# Interface variants of a nanobody against a P-II family nitrogen regulator

The starting design is a 118-residue nanobody modelled against a largely helical face of its target, a P-II family nitrogen regulator. All structures and effects on binding described here are computed, not measured.

Target sequence: MTTQKIEAIIRVSALELVEEALKNAGVSGLTISRVRGYGAYRNYFRDDWTHRYARLEIFTSRAREIADLIVDSAHTGQAGDGIVAIEPVDEVIRIKTRDGFQSGED

Starting design: QVQLVESGGGLVQPGGSLRLSCAASGFTISDYMMIWVRQAPGKGPEWIAYILRSGSTIRDDSTKGRFTISRDNAKNTLYLQMTSLKPEDTALYYCARPNENDPNSLYRGPGTQVTVSS

This is the structural model for those sequences.
Amino acid sequence: MTTQKIEAIIRVSALELVEEALKNAGVSGLTISRVRGYGAYRNYFRDDWTHRYARLEIFTSRAREIADLIVDSAHTGQAGDGIVAIEPVDEVIRIKTRDGFQSGED
Amino acid sequence: QVQLVESGGGLVQPGGSLRLSCAASGFTISDYMMIWVRQAPGKGPEWIAYILRSGSTIRDDSTKGRFTISRDNAKNTLYLQMTSLKPEDTALYYCARPNENDPNSLYRGPGTQVTVSS
Repeated sequence: MTTQKIEAIIRVSALELVEEALKNAGVSGLTISRVRGYGAYRNYFRDDWTHRYARLEIFTSRAREIADLIVDSAHTGQAGDGIVAIEPVDEVIRIKTRDGFQSGED
Repeated sequence: QVQLVESGGGLVQPGGSLRLSCAASGFTISDYMMIWVRQAPGKGPEWIAYILRSGSTIRDDSTKGRFTISRDNAKNTLYLQMTSLKPEDTALYYCARPNENDPNSLYRGPGTQVTVSS
């Protein structure tokens, strides 16, 4: 299994459920930041949603499964639900041990 | 209106089996992630199995493969097959789905009690 990076942009309002779902699915490493942004299909009247989004970053060997979980957890069906990307990474190095990630869990 | 009604709980001896059902109305069950959650008295809720819109499943490792989630889309019903039941499985079991009107909450049913005891 190859470690990949998940980057997700979701509404802050979905964050609590997504975090709970990820925790219960065994995802232990999650980085969250608040972000500003808008999508390509964004309605002009919706520009005040800046500051209402969170970016999640997860390194995991279960990328497709975890991405699908984020999508299902954050979905409302309304414009502005966000996006999830799965990205390849060459190497992930743990600073404490100064070695790369082995295959396995995030 | 969204409704979820669980059934199939009861008193069972250790080592026994039960199949829980969750009848859904007001929505199409295959359009949402569905979850089985259990809660023992004085403990927090524990998400024990998920079925995604795709049909893929995710299980909590704490049940060690003894519980299997499934759904029957024609009957709009979710199932939890439980085997090799242990006293620590005693809890209120309820099904849930995400609430698109309040993403930080779940629609859930009232639950069905499972009691595992000699």

Numbering is sequential along each chain. The binder's framework residue Trp47 lies against target Leu17, Glu20, Ala21 and Asn24, and binder Tyr50 bridges that helix and a second one carrying Leu69. Binder Met33 in CDR1 and Leu52, Arg53 and Ile58 in CDR2 line the second helix, while CDR3 reaches target Ser13, Ala14, Leu17 and Thr76. Each mutant changes one binder residue in the best design so far and is compared with that design.

## CDR2 at the second helix

The first mutant changes Leu52 to Val, where leucine rests against target Asp68, Leu69 and Asp72. Interaction with the target is predicted to be strongly disfavoured. No reliable binding mode emerges, possibly because the shorter, β-branched valine cannot span this patch.

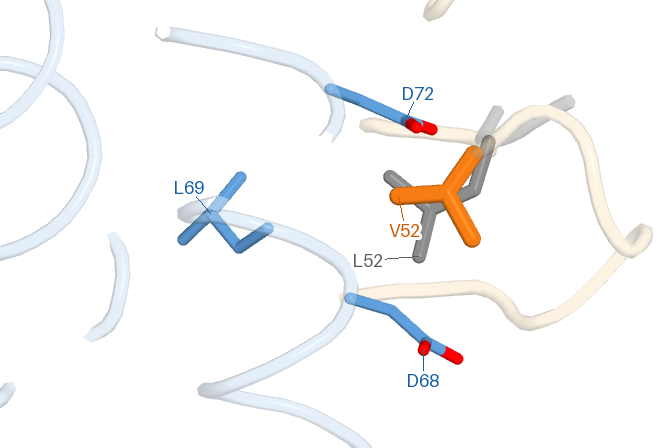
Leu52 to Val, with the old side chain in gray, the new one in orange, and target Asp68, Leu69 and Asp72 in blue. The close-ups each come from a single predicted structure, whose polar contacts are dashed; the discussion ignores those that don't recur across predictions.

## The CDR3 prolines

Pro103 to Leu replaces a residue touching target Ser13 and Ala14. Predicted affinity increases, and the change is carried forward. Leucine keeps both contacts and adds target Thr76, although binder Leu106 loses target Leu17. Its longer reach probably lets it cover more surface.

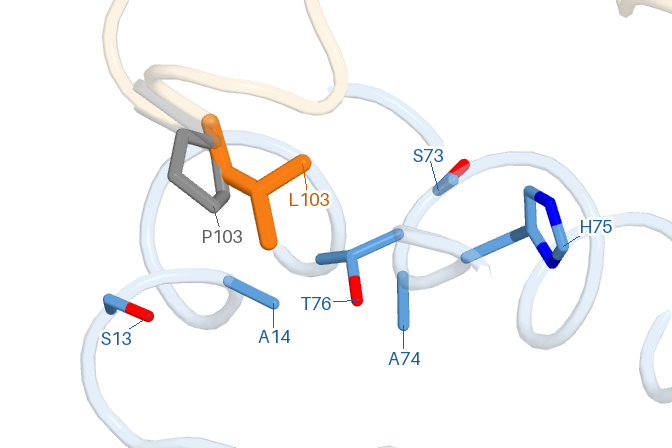
Pro103 to Leu, with target Ser13, Ala14 and Ser73 through Thr76.

Leu103 to Trp places an aromatic ring where leucine meets target Ser13, Ala14 and Thr76. The complex is expected to form less readily. Tryptophan touches the same residues, so the contacts alone do not explain the loss; its rigid ring may fit less well.

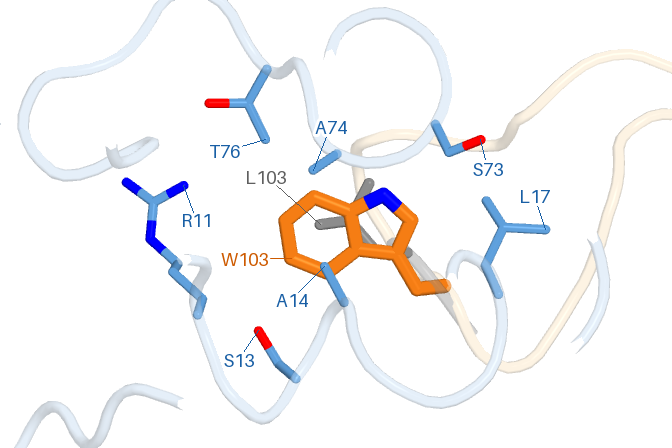
Leu103 to Trp, with target residues including Ser13, Ala14 and Thr76.

Pro98 to Leu alters a contact with target Leu17. This mutant is predicted to bind far less tightly than the best design so far. It cannot be placed on the target with confidence, which may mean that proline's ring holds CDR3 in a suitable shape.

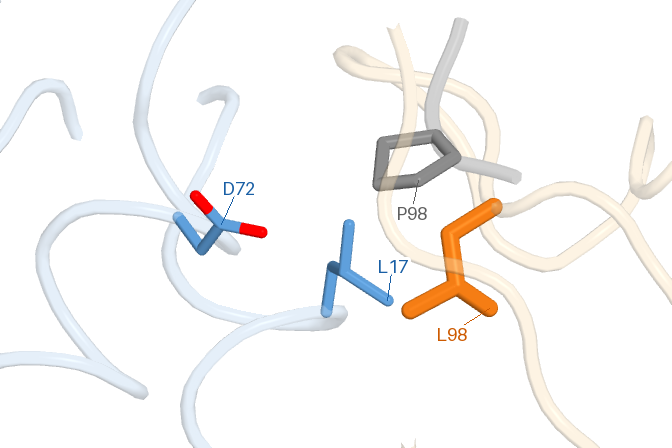
Pro98 to Leu, with target Leu17 and Asp72.

## Around target Asp72

Met33 to Tyr exchanges the side chain lying against target Asp72 and Ser73. The modelled interaction is strongly disfavoured. No dependable pose results, and a plausible reason is that a ring cannot follow the path of the slender, flexible methionine.

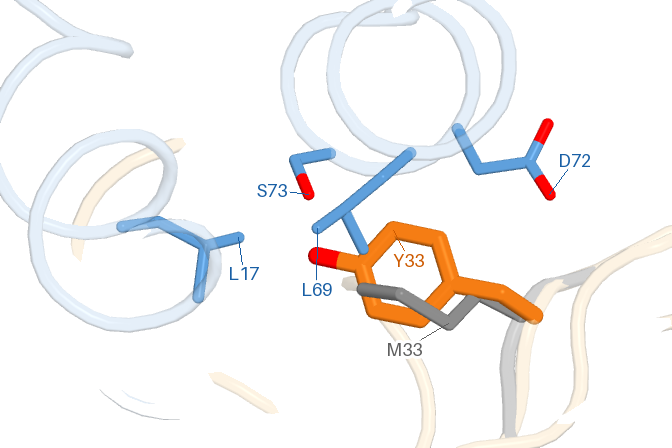
Met33 to Tyr, laid onto the earlier design's pose, with target Leu17, Leu69, Asp72 and Ser73.

Arg53 to Glu reverses the charge of a residue that holds target Asp72 through a salt bridge and a backbone hydrogen bond. Computed affinity decreases sharply. The binder's placement becomes uncertain, probably because glutamate turns attraction to the aspartate into repulsion.

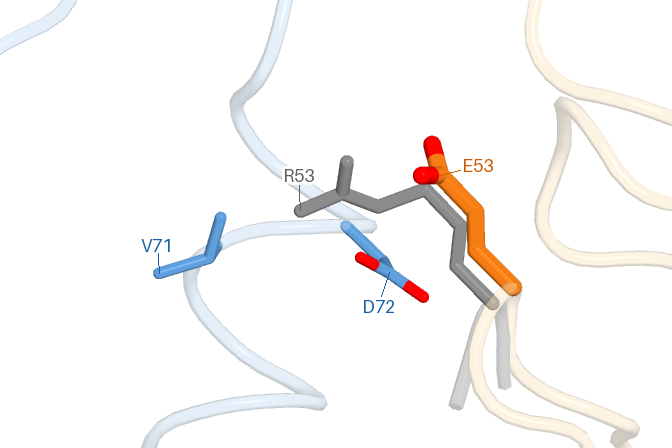
Arg53 to Glu, with target Val71 and Asp72.

## Positions across the three binder loops

Pro98 to Asn puts a polar residue at the contact with target Leu17. The complex is predicted to form less readily. Asparagine gives up Leu17 and hydrogen-bonds to the backbone of target His75, which apparently does not make up for proline's shape and rigidity.

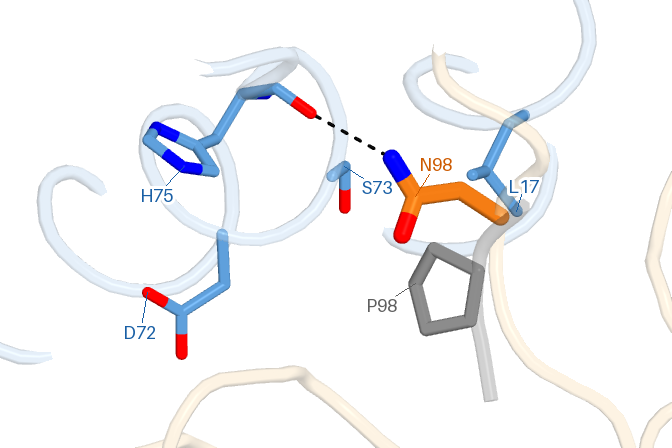
Pro98 to Asn, with target Leu17, Asp72, Ser73 and His75.

Arg59 to Leu removes a charged CDR2 side chain that only grazes target Asn24. The mutant is expected to bind about as tightly as the best design so far, and is not kept. Leucine makes no persistent target contact, suggesting that this position is peripheral.

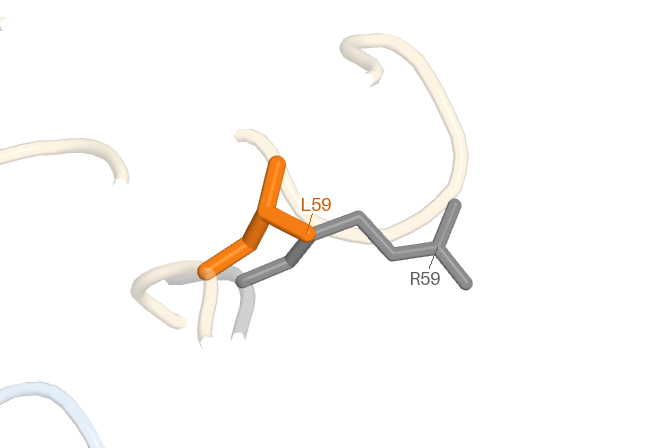
Arg59 to Leu, with no target residue near enough to be drawn.

Met33 to His brings a smaller, polar ring to the site beside target Asp72 and Ser73. Interaction is computed to be strongly disfavoured. As with tyrosine, no trustworthy arrangement is found, consistent with a need for a flexible, nonpolar chain.

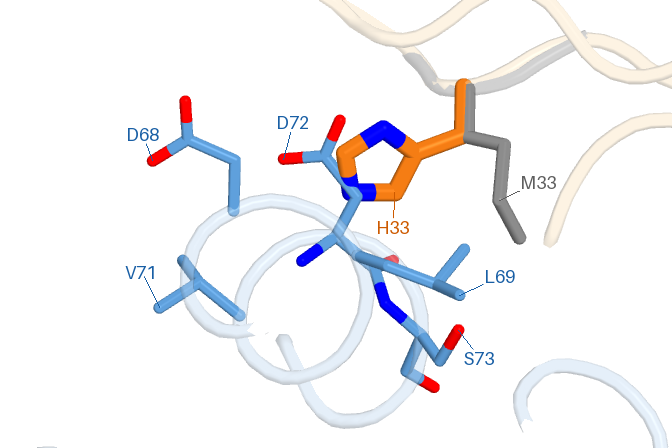
Met33 to His, laid onto the earlier design's pose, with target residues including Leu69, Asp72 and Ser73.

## CDR3 at the target's His75–Thr76 loop

Glu100 to Arg reverses the charge of a residue touching target Thr76. Predicted affinity increases, and the change joins Leu103. Arginine contacts both His75 and Thr76, and binder Arg53 gains packing and a hydrogen bond with His75. Binder Ile58 loses a contact with target Ala25, as does Leu103 with target Ser13. Fuller engagement of the loop probably outweighs these losses.

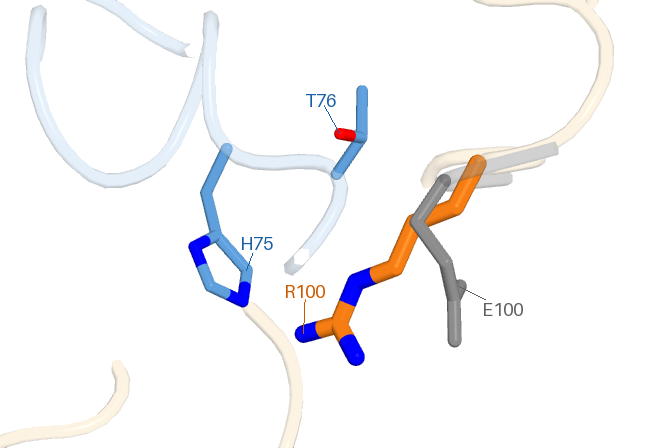
Glu100 to Arg, with target His75 and Thr76.

Arg100 to Asn shortens and neutralises the side chain lying along target His75 and Thr76. The modelled complex forms less readily. Asparagine keeps Thr76 and hydrogen-bonds to the His75 backbone, but binder Arg53 loses its bond to His75. Binder Tyr50 shifts its hydrogen bond from target Ala21 to Asn24 and leaves Leu69, while binder Ile58 regains target Ala25. Arginine's length or charge may suit this loop better.

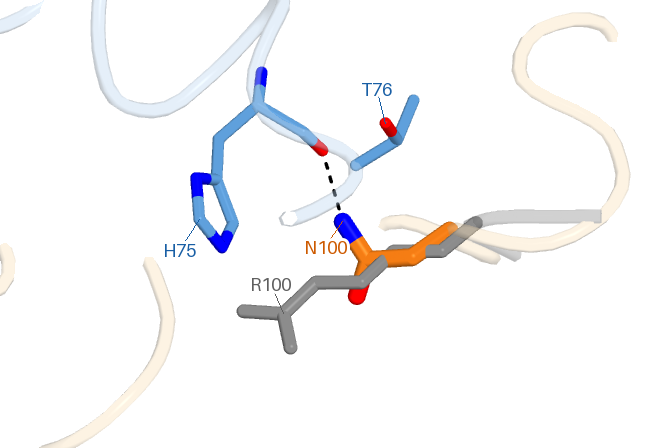
Arg100 to Asn, with target His75 and Thr76.

## CDR2 and CDR1 on the helical face

Ile58 to Met replaces a branched residue resting on target Glu65 and Leu69. The mutant is predicted to bind more tightly than the best design so far, and Met58 is retained alongside Arg100 and Leu103. Methionine contacts target Asn24 instead. Binder Tyr50 trades its packing and hydrogen bond at target Ala21 for contact with Ala25, binder Leu106 returns to target Leu17, and binder Arg53 loses its hydrogen bond to target His75. The gain may reflect this wider resettling as much as the new contact.

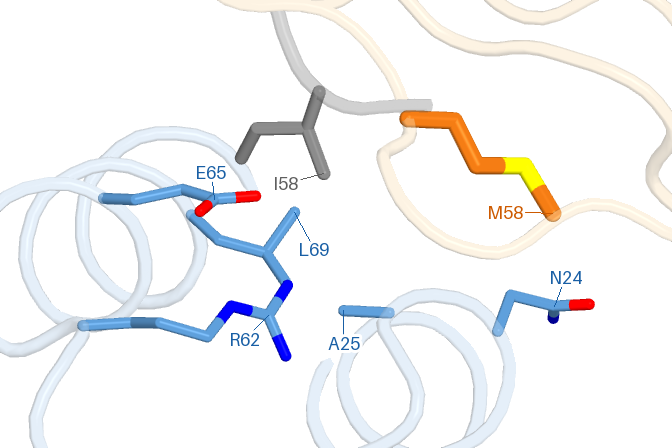
Ile58 to Met, with target Asn24, Ala25, Arg62, Glu65 and Leu69.

Met33 to Tyr recurs in this new background, where methionine still meets target Asp72 and Ser73. Interaction is again predicted to be strongly disfavoured. The pose is unreliable, suggesting that the intervening changes have not made room for a ring.

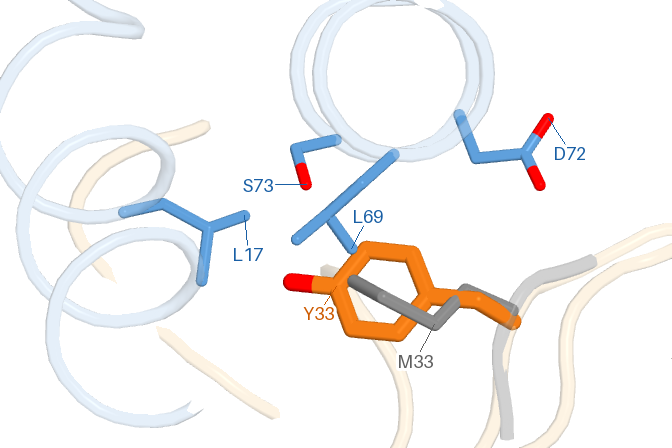
Met33 to Tyr, with target Leu17, Leu69, Asp72 and Ser73.

## CDR3 near target Ser13 and Leu17

Asn104 to Gly removes a side chain that now only brushes target Ser13 and Glu16. Computed affinity is maintained, and the change is not adopted. Glycine forms a backbone-to-backbone hydrogen bond with Ser13, while binder Leu103 exchanges target Ala74 for Ser13. The asparagine side chain appears dispensable.

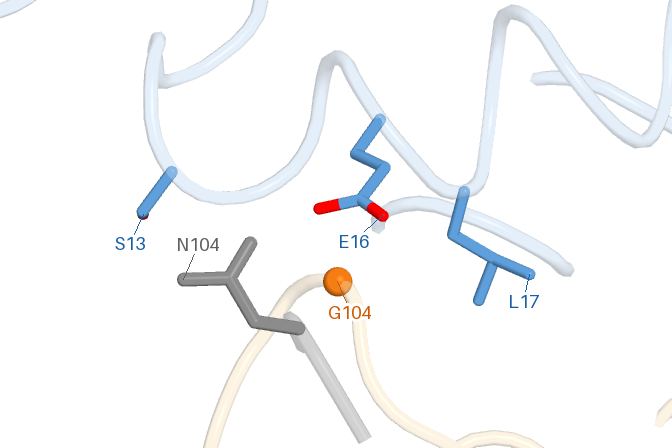
Asn104 to Gly, with target Ser13, Glu16 and Leu17.

Pro98 to Ile sets a β-branched residue where proline touches target Leu17. The complex is expected to form far less readily. Isoleucine keeps Leu17; binder Tyr50 gains target Asn24, binder Met58 gains target Glu65 and Leu69, and binder Leu103 loses target Ala74. These contacts do not account for so large a drop, which may again reflect proline's control of the backbone.

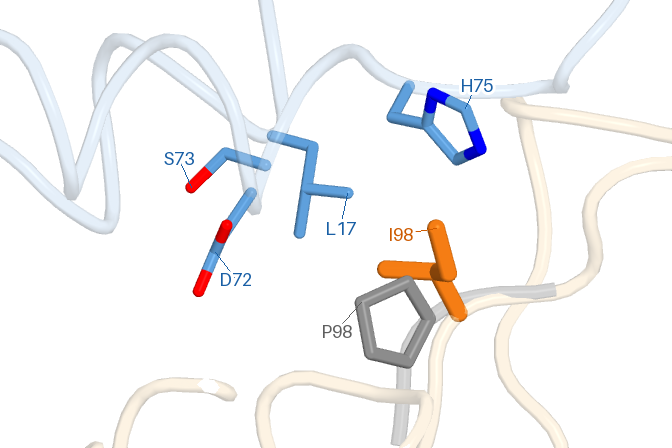
Pro98 to Ile, with target Leu17, Asp72, Ser73 and His75.

Leu103 to Tyr changes the residue now lying among target Ala14, Ala74 and Thr76. This mutant is predicted to bind far less tightly than the best design so far. Tyrosine touches Ser13 and Thr76 but neither alanine. Taken with tryptophan, it suggests that aromatic rings fit here less well than leucine.

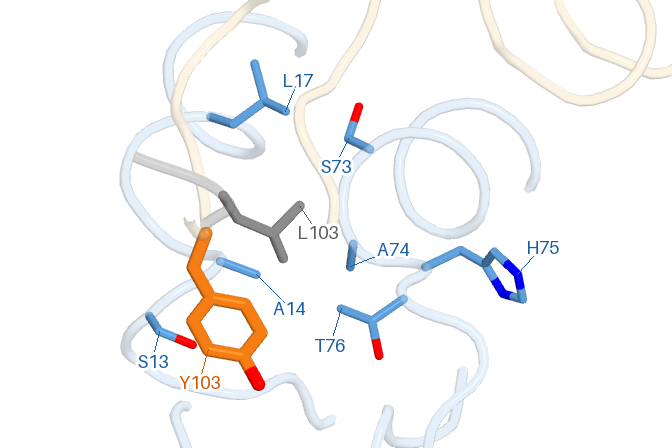
Leu103 to Tyr, with target residues including Ser13, Ala14, Ala74 and Thr76.

## The whole interface

The best design overall combines Ile58 to Met, Glu100 to Arg and Pro103 to Leu. Its interface is modelled with confidence, and its predicted binding is far better than that of the starting design.

Final design: QVQLVESGGGLVQPGGSLRLSCAASGFTISDYMMIWVRQAPGKGPEWIAYILRSGSTMRDDSTKGRFTISRDNAKNTLYLQMTSLKPEDTALYYCARPNRNDLNSLYRGPGTQVTVSS

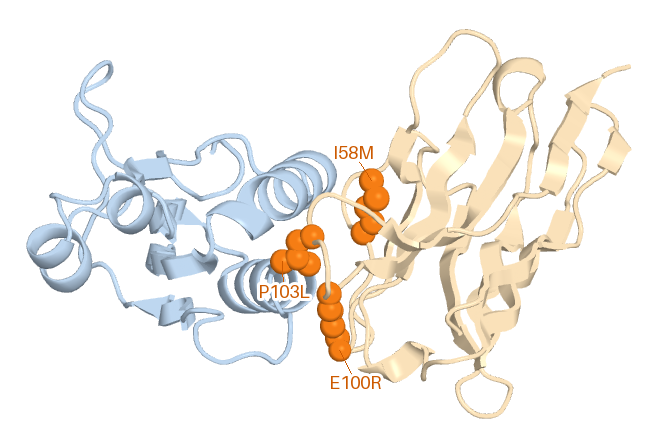
The final complex, with the target in pale blue, the binder in pale orange, and side chains that differ from the start as orange spheres.

The predictions favour a binder that surrounds target Asp72 with a flexible methionine at position 33, a leucine at 52 and a positively charged arginine at 53. Binder Trp47 and Tyr50 supply aromatic contacts across the helices, although neither is varied here, and methionine is preferred to isoleucine at 58. In CDR3, the favoured residues are proline at 98 beside target Leu17, a long, positive arginine at 100 along target His75 and Thr76, and an aliphatic leucine at 103. Binder positions 59 and 104 each tolerate the one change tried.

The same predictions argue against rings at binder position 33, a shorter side chain at 52, negative charge at 53, replacement of Pro98, glutamate or asparagine at 100, and aromatic bulk at 103.